A nanobody against the ThiamineS protein of Methanococcales

The nanobody covered a patch of the Methanococcales ThiamineS protein where a strand, helices and loops meet, presenting backbone groups alongside acidic, aromatic and aliphatic side chains. All structures and binding outcomes described here were computed, and none came from an assay.

The target sequence was: MDLTIKFFAKCREDFGEGLKISIDLDEVSILKLIEILENDYNLQLKEDFENGKIIVSKDFEIVSSNDVIDKNSEIGIYPPVSGG

The starting nanobody was: DVQLVESGGGLVQPGGSLRLSCAASGRTFIDYDMGWFRQAPGKEREFVVAITTKRKPLDAVSLEGRFTISRDNAKNTVYLQINSLRPEDTAVYYCASLDAASKRPIGRVEHIDYWGQGTLVTVSS

Predicted complex (target, then binder):
Amino acid sequence: MDLTIKFFAKCREDFGEGLKISIDLDEVSILKLIEILENDYNLQLKEDFENGKIIVSKDFEIVSSNDVIDKNSEIGIYPPVSGG
Amino acid sequence: DVQLVESGGGLVQPGGSLRLSCAASGRTFIDYDMGWFRQAPGKEREFVVAITTKRKPLDAVSLEGRFTISRDNAKNTVYLQINSLRPEDTAVYYCASLDAASKRPIGRVEHIDYWGQGTLVTVSS
């Protein structure tokens, strides 16, 4: 499946605007995607994701670690909103 | 040290195709993520596409999938196939390498360890 990864706010400063990648899987969990982005693309996201310092969206809806991506999607990566 | 030499640039017509090559010498090529950046006149150098040491390609968000990267580790060479060329693709194209041990993503200009001299692609209007 093909994914577009976009970074916003502070994450954009750390990781750039984003990237387009292809994953040779029919589905992938959010946690597995974070591991792929860190291990294969050197996007150091796992610690921040585990510590609640980043929020992930799939096609503009917030998702959590056990949610799955099963089609070509746009993935947003954000710092937590105000109050943080 | 790594030395990168691009080739394959030139003048092309819109809708045409071009294949750029980047020959690497020096250190072990297989330890480097490889990429292509471009710089149009008056613009900042921008990420186009890269391929990791694990042969995993990644594209800049702004591109429409007209750019295909590949690597040949036996020949220490990276290729960029550009299809459906448009006048806005006119730029100097730079080969770039980043030591994968750095654990930094290749798509950022400030992360790059080595640059080639560039090869000019001109798309006539």
């Amino acid at each position: 499946m093909d994914l577009t990864i976009k970074f916003f706010a502070k994450c954009r400063e750390d990781f750039g605007e984003g990237l387009k990648i292809s994953i040779d899987l029919d589905e992938v969990s959010i946690l597995k995607l974070i591991e792929i982005l860190e291990n294969d693309y050197n996007l150091q996201l796992k610690e921040d994701f585990e510590n609640g310092k980043i929020i992930v969206s799939k096609d503009f809806e917030i998702v959590s670690s056990n949610d799955v991506i099963d089609k070509n999607s746009e993935i947003g990566i954000y710092p937590p909103v105000s109050g943080g | 040290d790594v030395q990168l030499v691009e080739s394959g640039g030139g003048l092309v017509q819109p809708g045409g195709s071009l294949r750029l090559s980047c020959a690497a010498s020096g250190r072990t090529f297989i330890d480097y993520d490889m990429g292509w950046f471009r710089q149009a006149p008056g613009k900042e150098r921008e990420f186009v596409v890269a391929i990791t040491t694990k042969r995993k390609p990644l594209d800049a968000v702004s591109l429409e999938g007209r750019f295909t990267i590949s690597r040949d580790n036996a020949k220490n060479t990276v290729y960029l196939q550009i299809n459906s060329l448009r006048p806005e693709d006119t730029a100097v194209y730079y080969c770039a390498s980043l030591d994968a041990a750095s654990k930094r993503p290749i798509g950022r200009v400030e992360h790059i360890d080595y640059w080639g001299q560039g090869t000019l692609v001109t798309v006539s209007s």

Residues were numbered sequentially along each chain, without an antibody scheme. Each design was made from, and compared with, the best one so far, called the reference.

The first design changed Lys103 to Gly in the binder's CDR3, where the lysine's backbone had hydrogen-bonded to target Gln44. By the model, it was less likely to bind. Glycine only grazed target Asn42 and Gln44, perhaps because its flexibility loosened the backbone that had made the bond.

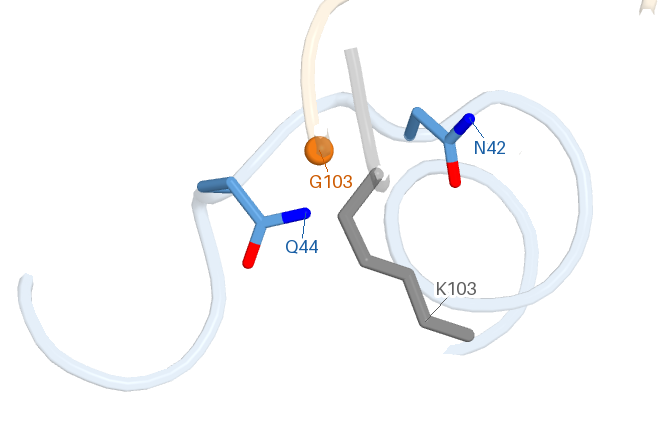
Lys103 to Gly near target Asn42 and Gln44, with the old side chain gray, the new orange and target residues blue. These views use one predicted model apiece and draw its polar contacts as dashes; the discussion ignores those that don't recur across predictions.

In CDR2, Pro57 to Glu replaced a residue that only brushed target Lys20, Ile21 and Tyr41. The predicted chance of binding hardly moved. Glutamate stayed equally peripheral, although binder Asp33 lost its hydrogen bond to target Asn42.

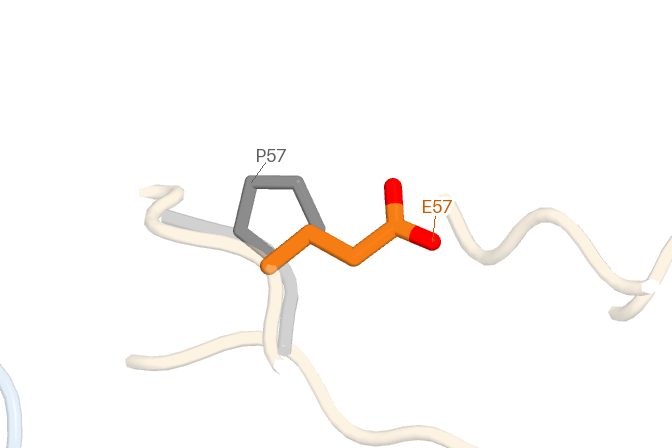
Pro57 to Glu, with no target residue close enough to draw.

Pro57 to Ile put a hydrophobic side chain at the same lightly engaged position. The model found this design about as likely to bind as the reference. Isoleucine also made little contact, which probably explained the tolerance. Elsewhere, the backbone of binder Arg104 replaced Asp33 as the partner of target Asn42, and binder Val61 lost a backbone bond to target Lys20.

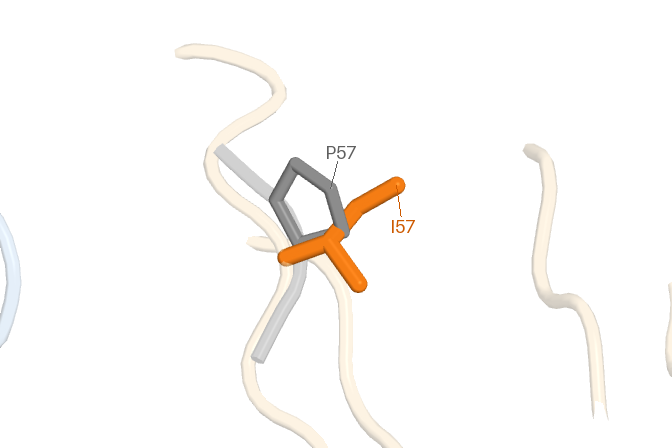
Pro57 to Ile, with no target residue close enough to draw.

Pro105 to Tyr changed a CDR3 residue that rested against target Leu43. This design was more likely to bind, by the model, and became the reference. Tyrosine reached both Leu43 and Phe15 of the target, suggesting that its ring covered more hydrophobic surface. Target Asn42 again traded binder Asp33 for the Arg104 backbone, while binder Arg108 lost a bond to the backbone of target Asp14.

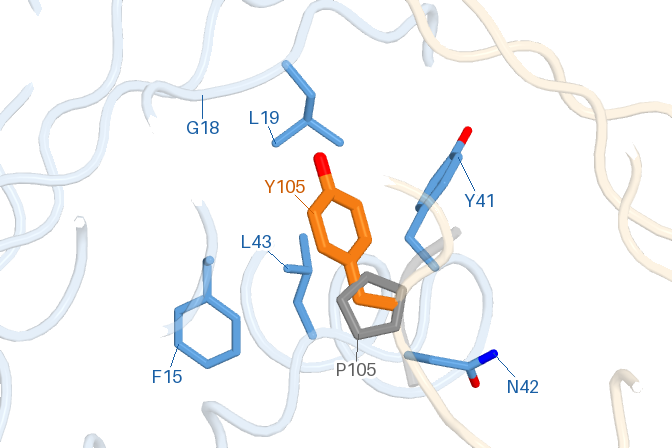
Pro105 to Tyr among target residues including Phe15, Tyr41 and Leu43.

Leu58 to Lys came together with Arg104 to Ile. The leucine had lain against target Leu19 and Tyr41, and the arginine's backbone had bonded to target Asn42. The model judged binding far less likely and could not place the nanobody reliably. A charge on a hydrophobic patch was a plausible cause, but the changes were not separated.

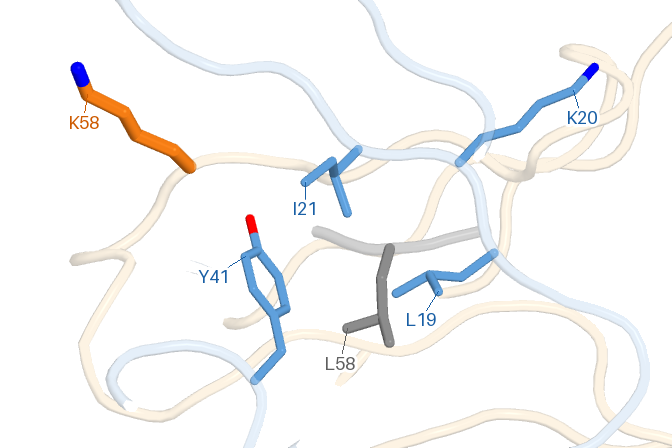
Leu58 to Lys, laid onto the earlier pose, near target Leu19, Lys20, Ile21 and Tyr41.

Arg108 to Ser shortened a CDR3 side chain that had covered target Phe15 and Gly16 and bonded to the backbone of target Glu13. Binding became far less likely in the model. Serine merely skimmed target Asp14, and was apparently too short to cover the phenylalanine.

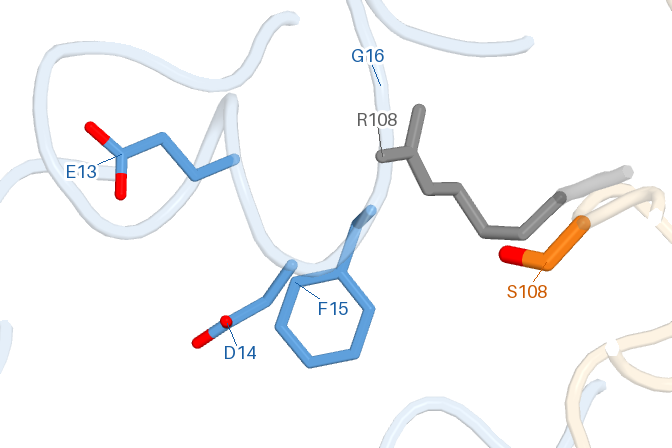
Arg108 to Ser beside target Glu13, Asp14, Phe15 and Gly16.

Arg104 to Ser altered the residue whose backbone bonded to target Asn42. The computed likelihood of binding was essentially unchanged. Serine kept the bond, which seemed not to need the long, charged side chain.

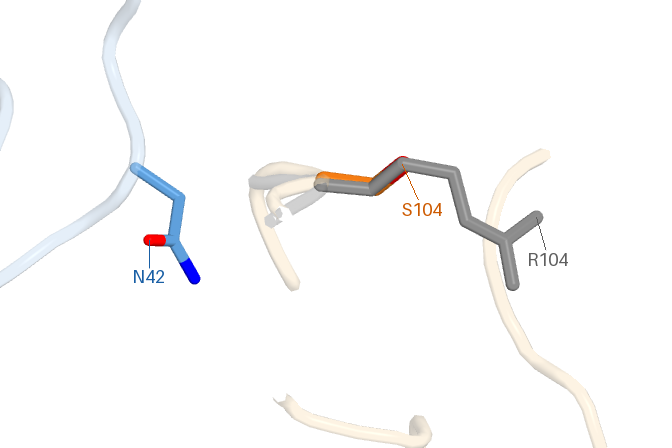
Arg104 to Ser beside target Asn42.

Lys103 to His returned to the backbone contact with target Gln44. By the model, binding was about as likely as before. Histidine preserved the bond that glycine had lost, suggesting that backbone shape mattered more here than lysine's charge.

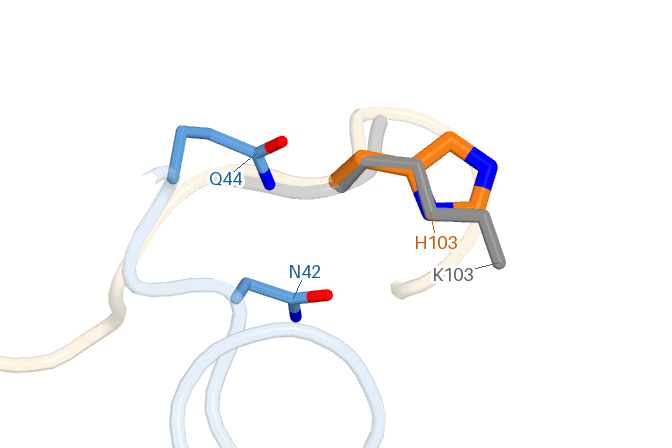
Lys103 to His near target Asn42 and Gln44.

The next design combined Lys56 to Leu with Arg108 to Met. The lysine had leaned on target Asp40 and Tyr41, forming a salt bridge with the former, and the arginine had contacted target Glu13, Phe15 and Gly16. The model rated the pair more likely to bind, and both changes joined Tyr105 in the reference. Leucine still lay against Asp40 and Tyr41, and methionine against Phe15, though the salt bridge and the bond to Glu13 were gone. Nonpolar chains may have suited these aromatic neighbors while costing less to strip of water, but neither change could be credited alone.

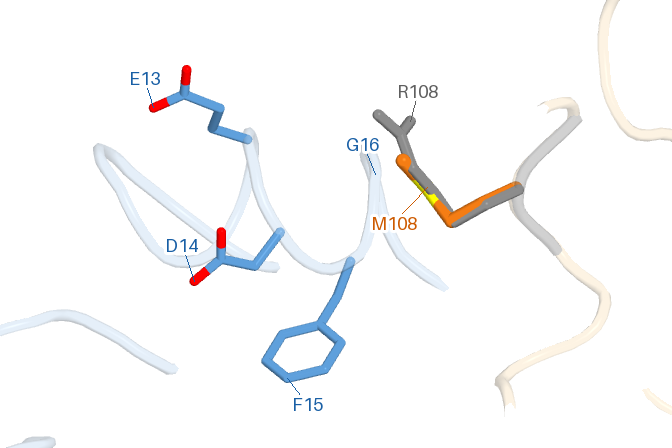
Arg108 to Met beside target Glu13, Asp14, Phe15 and Gly16.

Pro57 to Leu was paired with Tyr105 to Ile. The proline had grazed target Lys20, Ile21 and Tyr41, while the tyrosine's main contact was now target Leu43. This design was far less likely to bind, by the model, and gave no dependable arrangement of the complex. Since position 57 had tolerated other residues, suspicion fell on the loss of the aromatic ring, without proof.

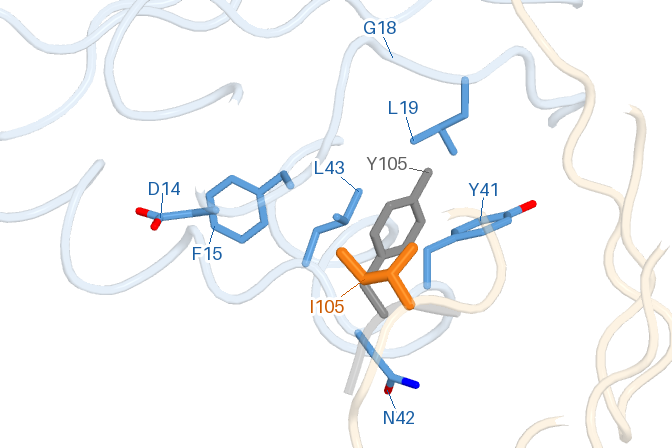
Tyr105 to Ile among target residues including Phe15, Leu19 and Leu43.

Leu56 to Ile and Asp59 to Glu were made together in CDR2. The leucine had touched target Asp40 and Tyr41, and the aspartate had paired backbone to backbone with target Lys20. The prediction was that binding was less likely. Those contacts survived, and glutamate also pressed against Lys20, but binder Val61 lost its contact with target Thr4. These small shifts did not clearly explain the result.

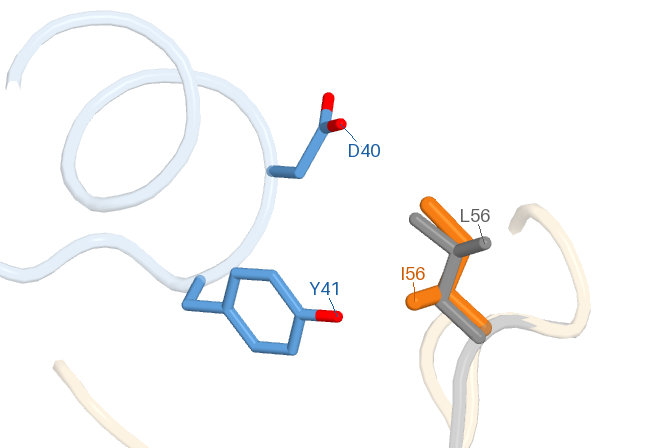
Leu56 to Ile beside target Asp40 and Tyr41.

Leu58 to Pro replaced the side chain seated on target Leu19 and Tyr41. The modelled chance of binding fell steeply. No trustworthy pose emerged; proline may have both removed hydrophobic contact and distorted the backbone beside the pairing with target Lys20.

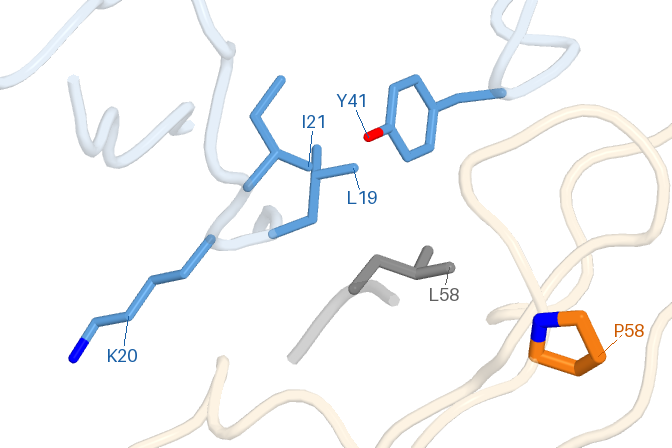
Leu58 to Pro, laid onto the earlier pose, near target Leu19, Lys20, Ile21 and Tyr41.

Leu56 to Glu, at the contact with target Asp40 and Tyr41, accompanied Tyr105 to His, at the contact with target Leu43. Together they made binding far less likely, by the model. Glutamate kept only a faint contact with Tyr41, possibly repelled by Asp40. Histidine still touched Leu43 and bonded to the Tyr41 backbone, and binder Thr52 also reached Tyr41. Either change could have contributed to the loss.

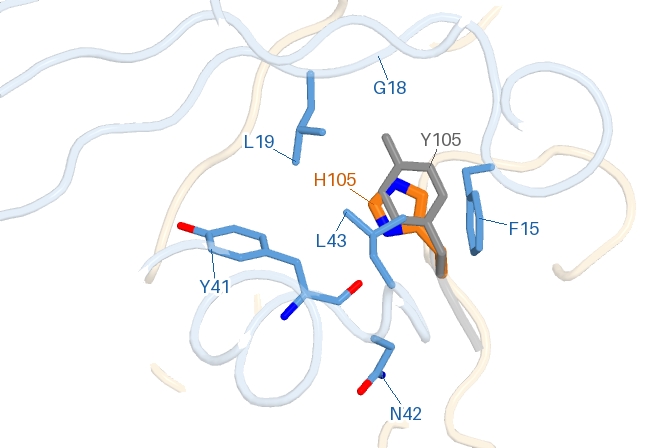
Tyr105 to His among target residues including Phe15, Tyr41 and Leu43.

In CDR1, Asp33 to Lys reversed the charge of a residue that now scarcely met target Asn42. The model found the design far less likely to bind. Lysine hydrogen-bonded to Asn42, while the backbone of binder Arg104 lost its own bond there. The longer side chain may have disturbed the seating of CDR3, though the exchange of bonds hardly explained so large a loss.

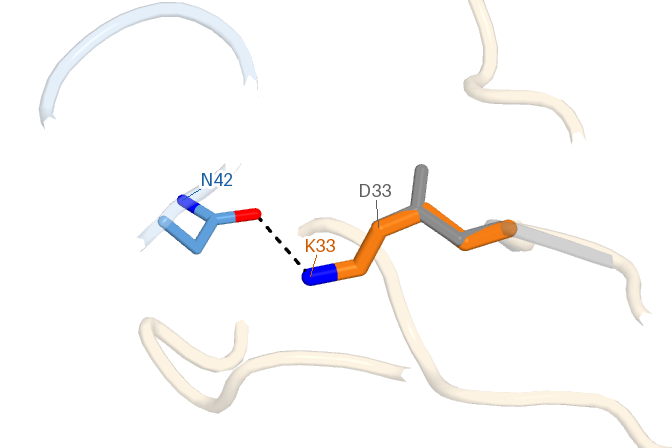
Asp33 to Lys beside target Asn42.

Leu56 to Tyr and Leu58 to Trp enlarged two residues that both touched target Tyr41, along with target Asp40 and Leu19 respectively. Binding was predicted to be far less likely. Both rings kept those neighbors, but binder Leu63 lost its backbone bond to target Lys20, hinting that the added bulk had displaced the nearby framework.

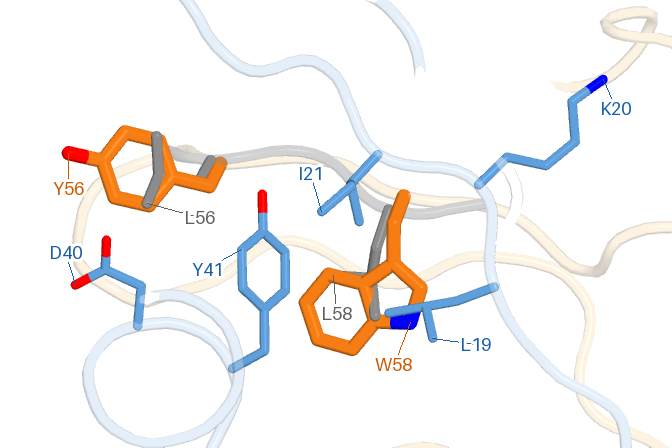
Leu56 to Tyr and Leu58 to Trp near target Leu19, Lys20, Ile21, Asp40 and Tyr41.

Leu58 to Trp was then made alone, at the contact with target Leu19 and Tyr41. It too was far less likely to bind, by the model. Tryptophan touched both residues, and the Leu63 bond again disappeared. This change was thus enough for a large loss, probably because the ring was too big for the site.

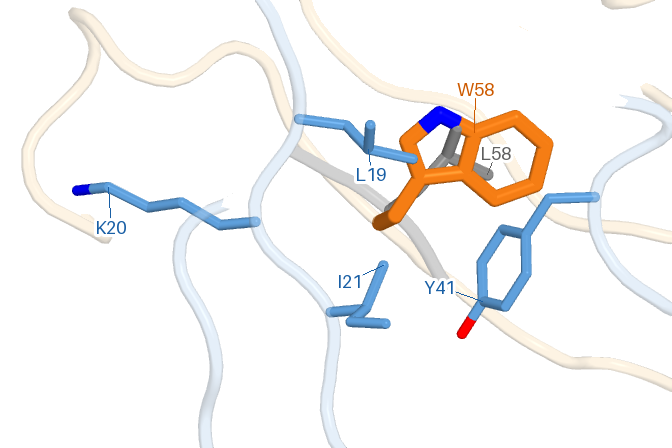
Leu58 to Trp near target Leu19, Lys20, Ile21 and Tyr41.

Leu58 to Ala instead trimmed the side chain lying on target Leu19 and Tyr41. The model rated it less likely to bind, a milder loss than with tryptophan or proline. Alanine kept both contacts, binder Thr52 and the Pro57 backbone engaged Tyr41, and binder Tyr105 reached Leu19. The interface seemed to close around the smaller residue without making up for its missing bulk.

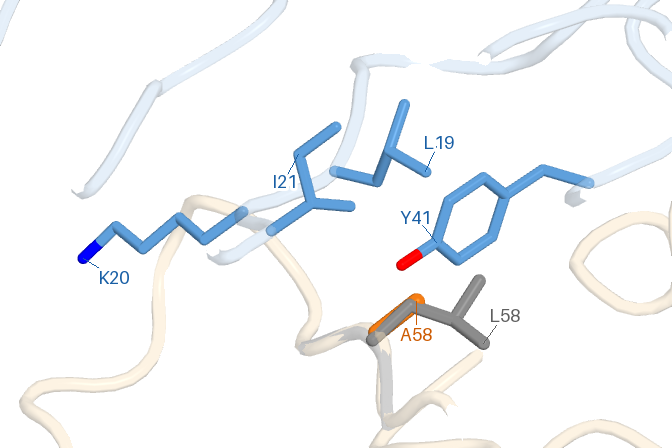
Leu58 to Ala near target Leu19, Lys20, Ile21 and Tyr41.

Asp59 to Val removed a charge at the backbone pairing with target Lys20. By the model, the likelihood of binding held about steady. Valine maintained the pairing, which probably explained the tolerance, while binder Val61 exchanged target Thr4 for target Lys6.

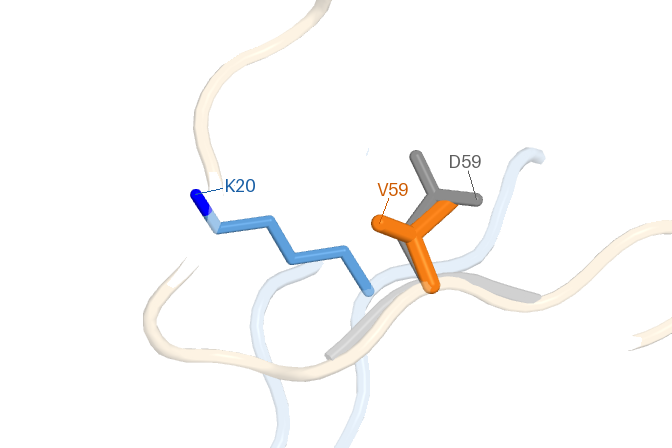
Asp59 to Val beside target Lys20.

The best design overall carried Pro105 to Tyr, Lys56 to Leu and Arg108 to Met. By the model it was far more likely to bind than the starting nanobody, and its interface was confidently predicted.

Its sequence was: DVQLVESGGGLVQPGGSLRLSCAASGRTFIDYDMGWFRQAPGKEREFVVAITTKRLPLDAVSLEGRFTISRDNAKNTVYLQINSLRPEDTAVYYCASLDAASKRYIGMVEHIDYWGQGTLVTVSS

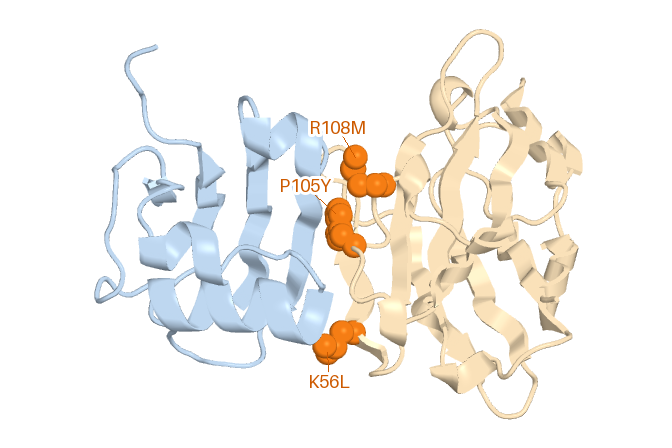
The final complex, with the target pale blue, the binder pale orange and the changed side chains Leu56, Tyr105 and Met108 as orange spheres.

The predictions favored a binder that covered the target's hydrophobic residues with side chains of fitting size. Leucine was best among those tried at binder position 58, against target Leu19 and Tyr41, and tyrosine was preferred at 105, against target Leu43. Leucine at 56, on target Asp40 and Tyr41, and methionine at 108, on target Phe15, were favored as a pair. Around these lay a salt bridge from binder Lys54 to target Asp40, which was never varied, and backbone bonds from binder positions 59, 61 and 63 to target Lys20, from 103 to target Gln44 and from 104 to target Asn42. Positions 59, 103 and 104 accepted single changes that preserved their bonds, and peripheral position 57 was also tolerant. The predictions disfavored tryptophan, proline or alanine at 58, serine at 108, glycine at 103 and lysine at 33. On the less certain evidence of paired changes, they also argued against a charge at 58, an acid at 56 beside target Asp40, and isoleucine or histidine at 105.